# Editing an antibody against BarA

A methionine on a helix sat at the heart of our site, with three greasy antibody side chains gathered around it. It belonged to our target, the hybrid sensory histidine kinase BarA from Rosistilla, shown here as what may be a single domain. Every structure and binding outcome you will meet was computed, and none was measured.

The target: MNEEHSLRFANALKRLSGDAELLTAMASIVSDDAPEIVTELETQLQAGDTTAIVAAAHKLKGMCSTFEEGHPVSLLEDVIHSARGGAVDEARITYSRCAPEIHELLQEIANLRDG

The starting binder, an antibody Fv: VH: EVQLVESGAEVKKPGSSVKVSCKASGGIFSGFIISWVRQAPGQGLEWMGRILIILDLTRYAQKFQGRVTITADESTSTAYMELSSLRSEDTAVYYCAREGFSGDFFYFAYWGQGTTVTVSS VL: QSALTQPASVSGSLGQSVTISCTGTSSDVGGYSGVSWYQQHPGKAPNLMIYDTNRASGVSNRFSGSKSGNTASLTISGLQAEDEADYYCSSDPRSGVYVFGGGTKLTVL

A model of the two together, with the target as the first chain:
Amino acid sequence: MNEEHSLRFANALKRLSGDAELLTAMASIVSDDAPEIVTELETQLQAGDTTAIVAAAHKLKGMCSTFEEGHPVSLLEDVIHSARGGAVDEARITYSRCAPEIHELLQEIANLRDG
Amino acid sequence: EVQLVESGAEVKKPGSSVKVSCKASGGIFSGFIISWVRQAPGQGLEWMGRILIILDLTRYAQKFQGRVTITADESTSTAYMELSSLRSEDTAVYYCAREGFSGDFFYFAYWGQGTTVTVSS
Amino acid sequence: QSALTQPASVSGSLGQSVTISCTGTSSDVGGYSGVSWYQQHPGKAPNLMIYDTNRASGVSNRFSGSKSGNTASLTISGLQAEDEADYYCSSDPRSGVYVFGGGTKLTVL
Repeated sequence: MNEEHSLRFANALKRLSGDAELLTAMASIVSDDAPEIVTELETQLQAGDTTAIVAAAHKLKGMCSTFEEGHPVSLLEDVIHSARGGAVDEARITYSRCAPEIHELLQEIANLRDG
Repeated sequence: EVQLVESGAEVKKPGSSVKVSCKASGGIFSGFIISWVRQAPGQGLEWMGRILIILDLTRYAQKFQGRVTITADESTSTAYMELSSLRSEDTAVYYCAREGFSGDFFYFAYWGQGTTVTVSS
Repeated sequence: QSALTQPASVSGSLGQSVTISCTGTSSDVGGYSGVSWYQQHPGKAPNLMIYDTNRASGVSNRFSGSKSGNTASLTISGLQAEDEADYYCSSDPRSGVYVFGGGTKLTVL
């Protein structure tokens, strides 16, 4: 993990008690698994299936939460709450506001891999 | 040093389920990646799935998707593998393994002693 | 459905060297995965011997791993009776799915 990545994820590394190898292993696994979950969330937001929206958003939030506690990951909590309340259009709007930054975060996570 | 102790042998009827436990010690359990691997009598090793415990993130081999559930209990440092709708071909020794990792390269560094599950009528 | 091919058996005499191969069928398409090697005696759990080309802790320097192109190799020099076992290669989970080779039975003559 290079110095630039250490700065971006310094708080994540601190939450793991400095375990850089674990952080890198987590990044590898999240980068492999996250694209399917993002596709599922986006598909279900379009379909309006609130149960499926909640499940996918919760899983995506969980994958990202060690790496980033705040924005944009915190907005996935709002997507979950809106969908649980049946407010599908609110969930769609909230997701559209955070989706580019979620994709950017996932790329930053992928950059933690040795490659 | 990491140690993995599995639950005892089980005899099951077709159609039932089995849940094998894997108690870990010698490390920080939440940071473990635990895989499950089985071996039928006289056969090779077959990977079933894994859990990244800190994220509760599972992945299953396609062959077992829908029948296998892998979980972990951090309070007891124990991982579990449950296999449902058992058939005679599920007769095997079931191993848990703690994965080692270096960058994005993963391998099975430590193994449990194995749990024999026999499925017979 | 294994993507890794091993010979079913290999034999050698005490003191000789043997090499067990592990060939990927689509490794160029599957990326740059490393291979790990496991020894299994009858009735026992597998034991990690080599990860990529590194020996696991406590493994004799008689065991070495190498790779070239789509083939990984485990070489055992100075064969001893205790080396008689089954040997498995495994690819890393680059796609999140592990694959084992079919296994190679080593007989020490």

Numbering ran sequentially along each chain, without an antibody scheme. At the outset, heavy-chain Ile33, Arg50, Leu52, Ile54, Leu55 and Leu57 covered a patch formed by target Met26, Ile29 and Met63. Heavy-chain Phe101 and Phe106 lay along the target between Glu21 and Ile29, while heavy-chain Arg59 and Asp104 made salt bridges with target Asp33 and Arg113. Each step was compared with the best design so far, which I'll call the parent sequence.

## Step 1: heavy-chain R50W

Heavy-chain R50W, compared with the parent sequence, produced looser predicted binding. Arg50, in CDR-H2, had rested against target Ile29. With tryptophan there, the antibody settled into a different pose, where the new ring only grazed target Asp89. Perhaps a rigid ring could not fit where a flexible chain had. The edit was dropped.

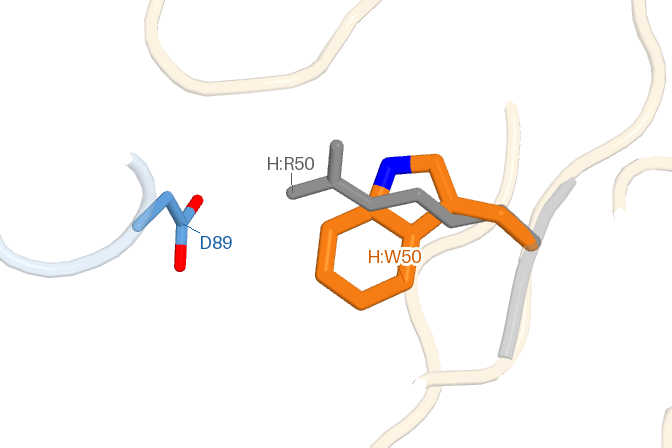
Heavy-chain R50W near target Asp89, with the old binder laid onto the new pose, the old side chain gray, the new one orange and the target blue. In every panel, a dashed line is a polar contact in that particular model; the text goes by what most predictions agree on, which may be fewer bonds.

## Step 2: heavy-chain F108M + light-chain R94Q

With heavy-chain F108M + light-chain R94Q included, the binder was expected to outbind the parent sequence. Neither phenylalanine nor methionine at 108 kept a lasting hold on the target, and glutamine at 94 brushed target Asp32 just as arginine had. So the contacts did not explain the gain. Both edits were carried forward.

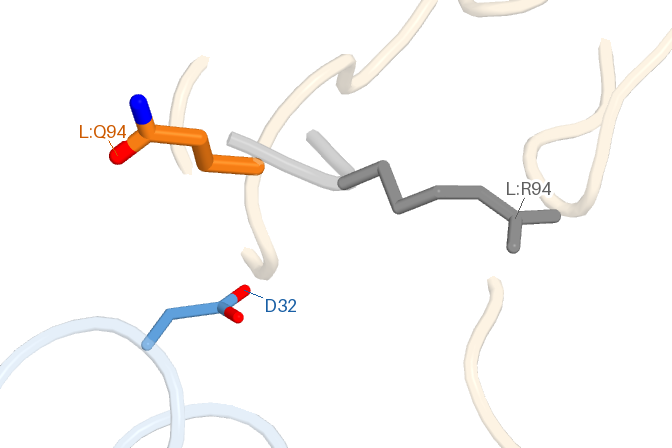
Light-chain R94Q beside target Asp32.

## Step 3: heavy-chain R50K + L57T + light-chain S95W

The modelled outcome for heavy-chain R50K + L57T + light-chain S95W, against the parent sequence, was a large loss. In the parent, Arg50 had leaned on target Ile29 and paired with Asp33, Leu57 had covered target Met63, and Ser95 had skimmed target Asp32. The variant could not be placed reliably. Shorter, more polar threonine may have served Met63 poorly, but any of these edits could have been responsible, and none was kept.

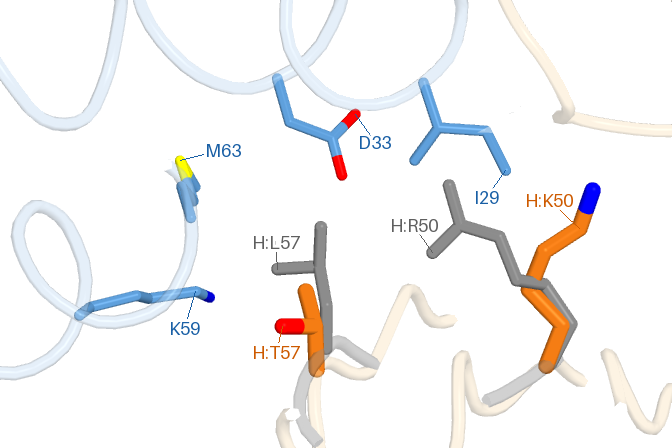
Heavy-chain L57T and R50K, laid onto the earlier pose, with target Ile29, Asp33, Lys59 and Met63.

## Step 4: heavy-chain I33F + R59Y

Carrying heavy-chain I33F + R59Y, the binder formed a predicted interaction far weaker than the parent's. Ile33 had lightly touched target Ile29, and Arg59 had made its salt bridge with target Asp33. No trustworthy pose emerged. Tyrosine could not supply the positive charge, and phenylalanine might have crowded its neighbors, though we could not separate the two. Both were discarded.

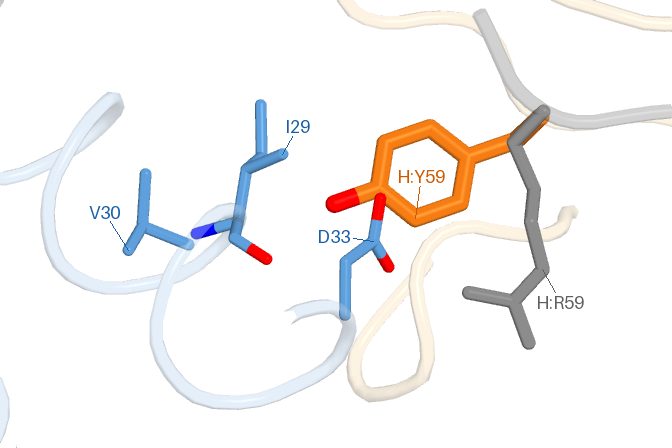
Heavy-chain R59Y, laid onto the earlier pose, with target Ile29, Val30 and Asp33.

## Step 5: heavy-chain F101R

Heavy-chain F101R versus the parent sequence: a large advantage to the parent in computed binding. Phe101, in CDR-H3, had lain across target Glu21, Leu22 and Ala25. Arginine made a salt bridge with Glu21, hydrogen-bonded to Thr24 and pressed against Thr24 and Ala25, but let go of Leu22. Those polar bonds, which had to compete with water, apparently could not repay the lost ring. Phenylalanine stayed.

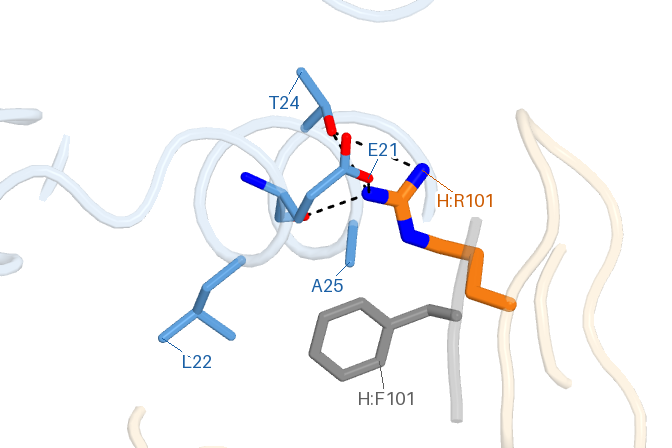
Heavy-chain F101R with target Glu21, Leu22, Thr24 and Ala25.

## Step 6: heavy-chain L52I

Heavy-chain L52I seemed to hurt predicted binding badly. Leu52 had nestled against target Met26 and Ile29, whereas the isoleucine variant found no convincing pose. Notice that only the position of a branch changed. That suggested a spot sensitive to shape, although no new contacts were available to show why. The edit was dropped.

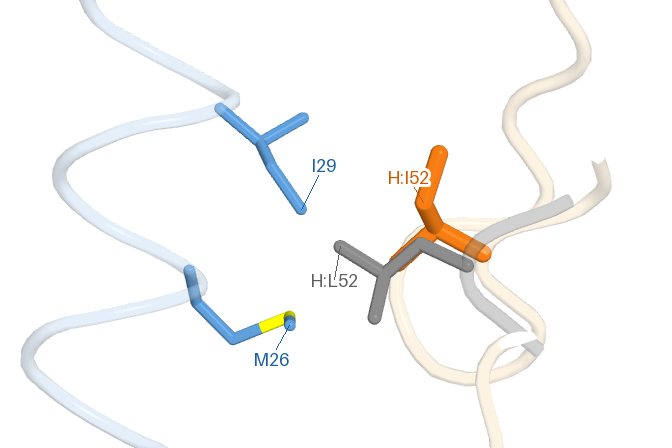
Heavy-chain L52I with target Met26 and Ile29.

## Step 7: heavy-chain T58E + F101V + light-chain S95N

Heavy-chain T58E + F101V + light-chain S95N produced much looser modelled binding than the parent sequence. Thr58 and Ser95 had only grazed target Lys59 and Asp32, respectively, while Phe101 had covered target Glu21, Leu22 and Ala25. The lost ring was a natural suspect, but with the pose uncertain and the edits bundled, it remained only a suspect. The parent stood.

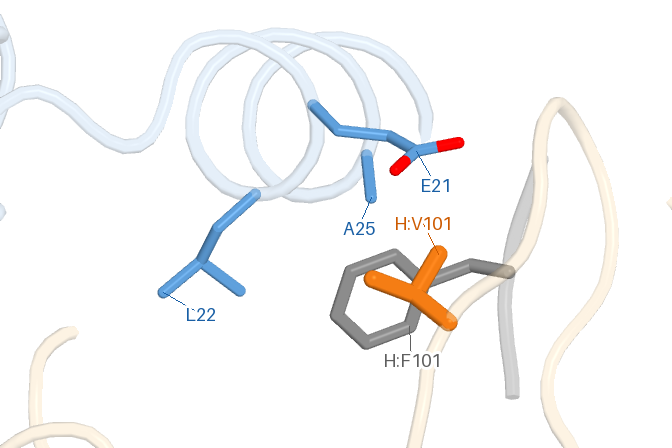
Heavy-chain F101V with target Glu21, Leu22 and Ala25.

## Step 8: heavy-chain D104N + light-chain Q94R

With heavy-chain D104N + light-chain Q94R included, the binder was predicted to track the parent sequence closely. Asn104 kept aspartate's hydrogen bond to target Ser28 and still lay against target Arg113, though without the salt bridge. Arg94 went beyond glutamine's faint touch, resting on target Asp32 and hydrogen-bonding to its backbone. Heavy-chain Arg59 also gained a salt bridge with target Glu36. Gains and losses may have cancelled, and the parent was retained.

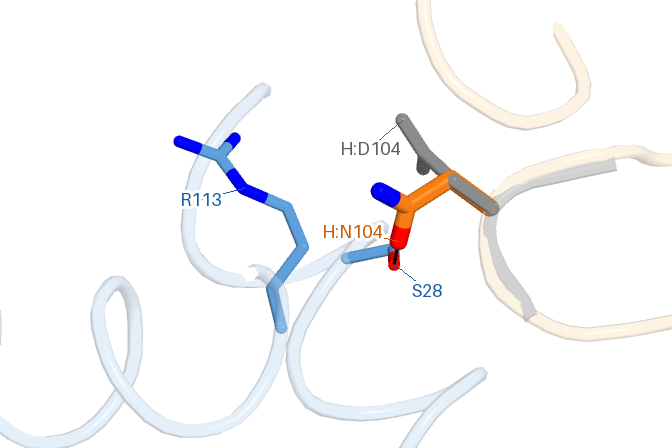
Heavy-chain D104N with target Ser28 and Arg113.

## Step 9: heavy-chain G31H

The computed outcome for heavy-chain G31H, relative to the parent sequence, was a gain. This CDR-H1 glycine had scarcely reached target Leu22. Histidine settled against target Leu16 and Leu22 and hydrogen-bonded to Asp19. A ring with polar nitrogens plausibly suited this corner, where leucines sat beside an acid. The edit joined the parent sequence.

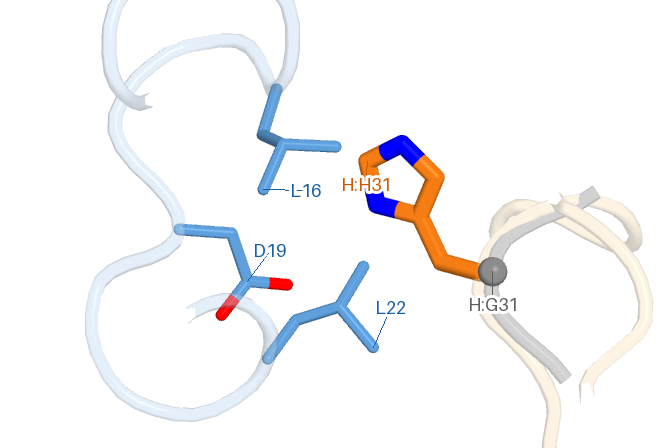
Heavy-chain G31H with target Leu16, Asp19 and Leu22.

## Step 10: light-chain D92L

Carrying light-chain D92L, the binder formed a much weaker modelled interaction than the parent did. Neither side chain at this CDR-L3 position held steady contact with the target. Yet heavy-chain His31 lost its hydrogen bond to target Asp19, and heavy-chain Arg50 its salt bridge with target Asp33. The effect was presumably indirect, perhaps through the seating of the loops in this parent. The variant was set aside.

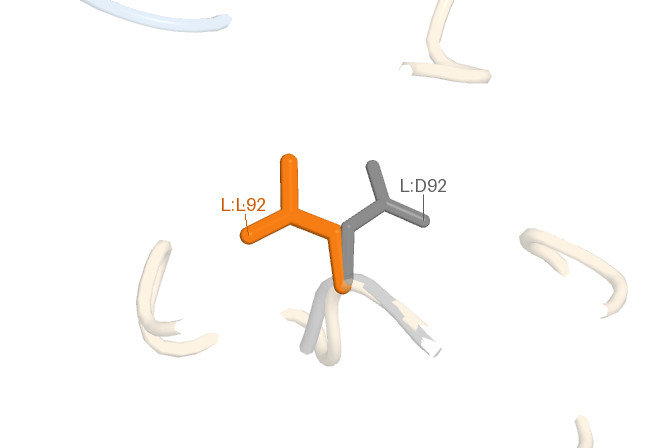
Light-chain D92L, with no target residue near enough to draw.

## Step 11: heavy-chain F106L + light-chain Q94S

Heavy-chain F106L + light-chain Q94S versus the parent sequence: a wide predicted advantage to the parent. Phe106 had spanned target Ala25, Ser28 and Ile29, but leucine reached only Ile29. Serine at 94, like glutamine, brushed target Asp32. Heavy-chain Asp104 also lost its bonds to target Ser28 and Arg113, and heavy-chain His31 its bond to Asp19. The ring may have braced the surrounding interface, though its part was not isolated. Neither edit survived.

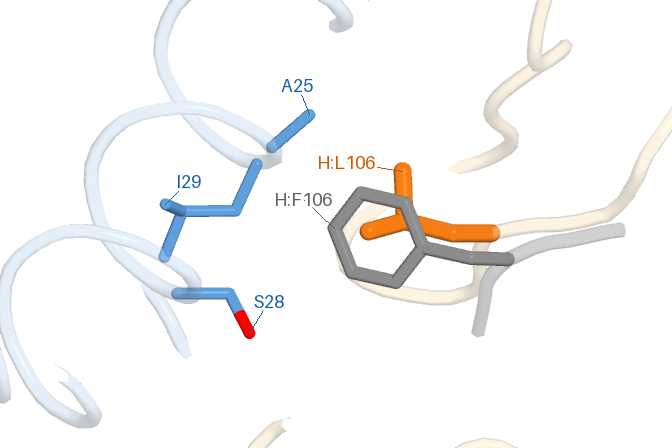
Heavy-chain F106L with target Ala25, Ser28 and Ile29.

## Step 12: heavy-chain L52V + G103D + light-chain D92L

Heavy-chain L52V + G103D + light-chain D92L seemed to help predicted binding, and all three entered the parent sequence. Valine kept leucine's contacts with target Met26 and Ile29. Gly103 had skimmed target Thr24, Ala25 and Ser28, while aspartate sat near the like charge of target Glu21. Position 92 still made no lasting contact. Heavy-chain His31, Arg50 and Asp104 lost their respective bonds to target Asp19, Asp33 and Ser28.

These contacts did not account for the gain. Remember that D92L alone had been very costly, so its effect apparently depended on the company it kept.

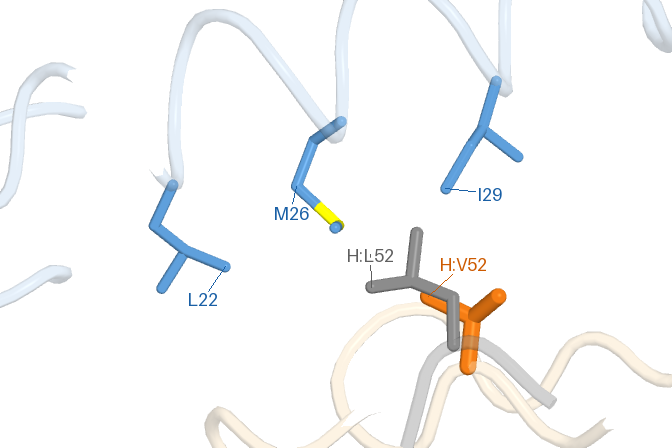
Heavy-chain L52V with target Leu22, Met26 and Ile29.

## Step 13: heavy-chain L55F + F101R

Heavy-chain L55F + F101R, compared with the parent sequence, produced far looser computed binding. Leu55 had fitted among target Met26, Val30 and Met63, and Phe101 against Glu21, Leu22 and Ala25. The variant had no dependable pose. Because F101R had already done great harm alone, we learned little about a ring at 55. Both edits were dropped.

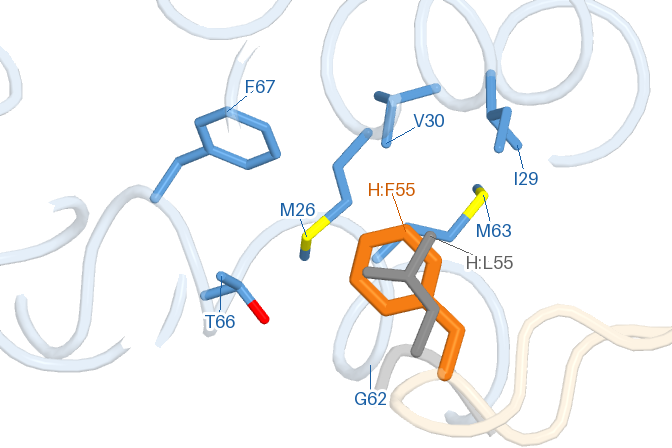
Heavy-chain L55F with target Met26, Ile29, Val30, Gly62, Met63, Thr66 and Phe67.

## Step 14: heavy-chain V52L + E99L + light-chain Q94R

With heavy-chain V52L + E99L + light-chain Q94R included, the binder was expected to fall far short of the parent sequence. The pose changed. Position 52 moved from target Met26 and Ile29 to Glu21, Leu22 and Ala25, and position 94 grazed target Ser17 instead of Asp32. Position 99 had no stable target contact either way, though its glutamate might have supported CDR-H3 from within. The parent was unchanged.

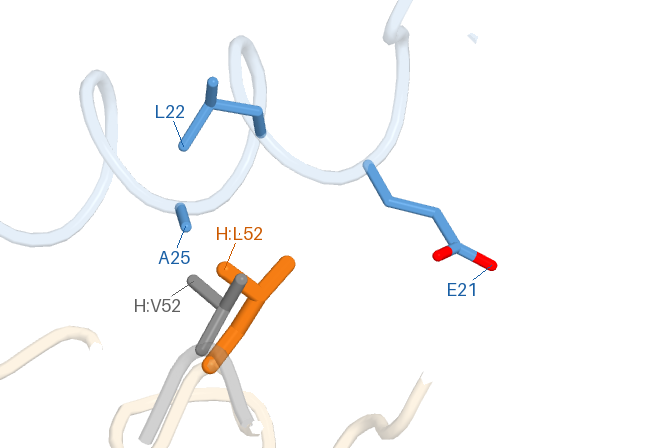
Heavy-chain V52L with target Glu21, Leu22 and Ala25, the old binder laid onto the new pose.

## Step 15: heavy-chain F101V

The predicted outcome for heavy-chain F101V, set against the parent sequence, was a loss. Valine kept phenylalanine's contacts with target Glu21 and Ala25 but missed Leu22. Heavy-chain His31 and Asp104 regained hydrogen bonds to target Asp19 and Ser28, and heavy-chain Asp103 no longer sat close to Glu21, yet these changes did not compensate. As with arginine, leaving Leu22 seemed costly, and phenylalanine remained.

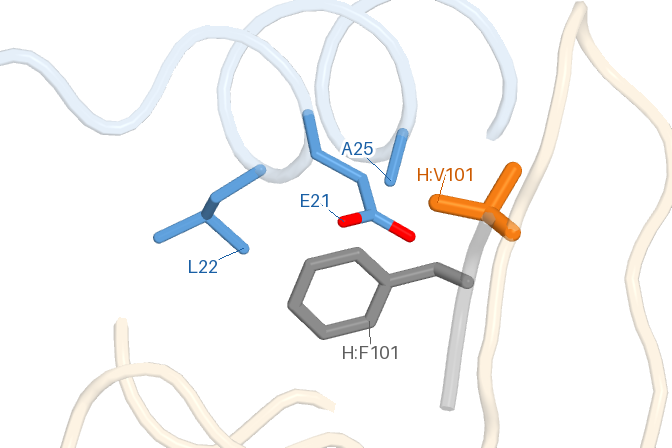
Heavy-chain F101V beside target Glu21, Leu22 and Ala25.

## Step 16: heavy-chain S102Y + light-chain Q94R

Carrying heavy-chain S102Y + light-chain Q94R, the binder formed a far weaker predicted interaction than the parent. Ser102 and Gln94 had made only glancing contact with target Glu21 and Asp32, and the variant could not be positioned with confidence. Arg94 had been tolerated in some earlier designs, so tyrosine's bulk was a possible, unproven cause. Neither edit was kept.

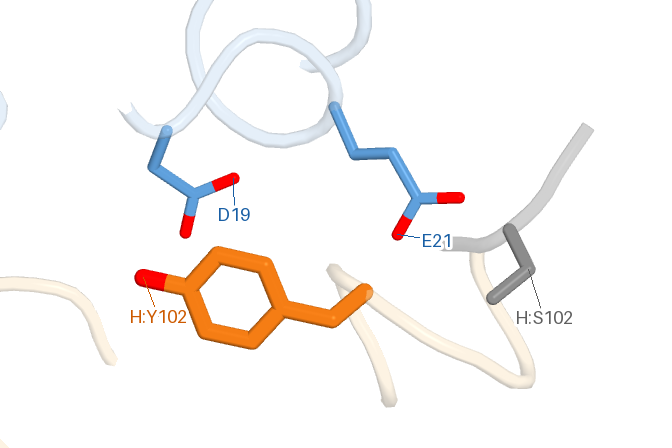
Heavy-chain S102Y, laid onto the earlier pose, with target Asp19 and Glu21.

## What this target wanted

The best design overall came from step 12: VH: EVQLVESGAEVKKPGSSVKVSCKASGGIFSHFIISWVRQAPGQGLEWMGRIVIILDLTRYAQKFQGRVTITADESTSTAYMELSSLRSEDTAVYYCAREGFSDDFFYMAYWGQGTTVTVSS VL: QSALTQPASVSGSLGQSVTISCTGTSSDVGGYSGVSWYQQHPGKAPNLMIYDTNRASGVSNRFSGSKSGNTASLTISGLQAEDEADYYCSSLPQSGVYVFGGGTKLTVL

It carried heavy-chain G31H + L52V + G103D + F108M and light-chain D92L + R94Q. Its predicted binding was far better than the starting design's, and its interface was modelled with confidence.

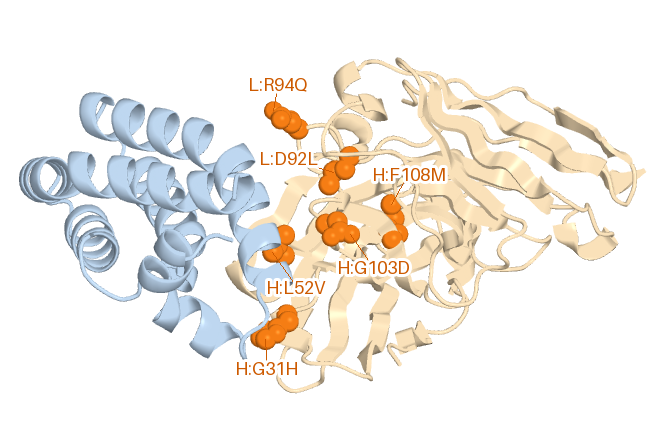
The whole final complex, with the target pale blue, the binder pale orange and side chains that differ from the start as orange spheres.

So what should you take home? The predictions favored an interface carried by the heavy chain, with aliphatic side chains at 33, 52, 54, 55 and 57 covering target Met26, Ile29, Val30 and Met63. They favored phenylalanine at heavy-chain 101, reaching target Leu22, and less certainly at 106, spanning target Ala25, Ser28 and Ile29. Around that core, they preferred histidine at heavy-chain 31, against target Leu16 and Leu22, and retained heavy-chain Arg59 opposite target Asp33.

They disfavored tryptophan at heavy-chain 50 and isoleucine at 52, although valine worked at 52 alongside other edits. Polar bonds came and went without reliably tracking the outcome, so the trade to avoid, on these predictions, was giving up a well-seated aromatic ring for a smaller side chain or a new salt bridge.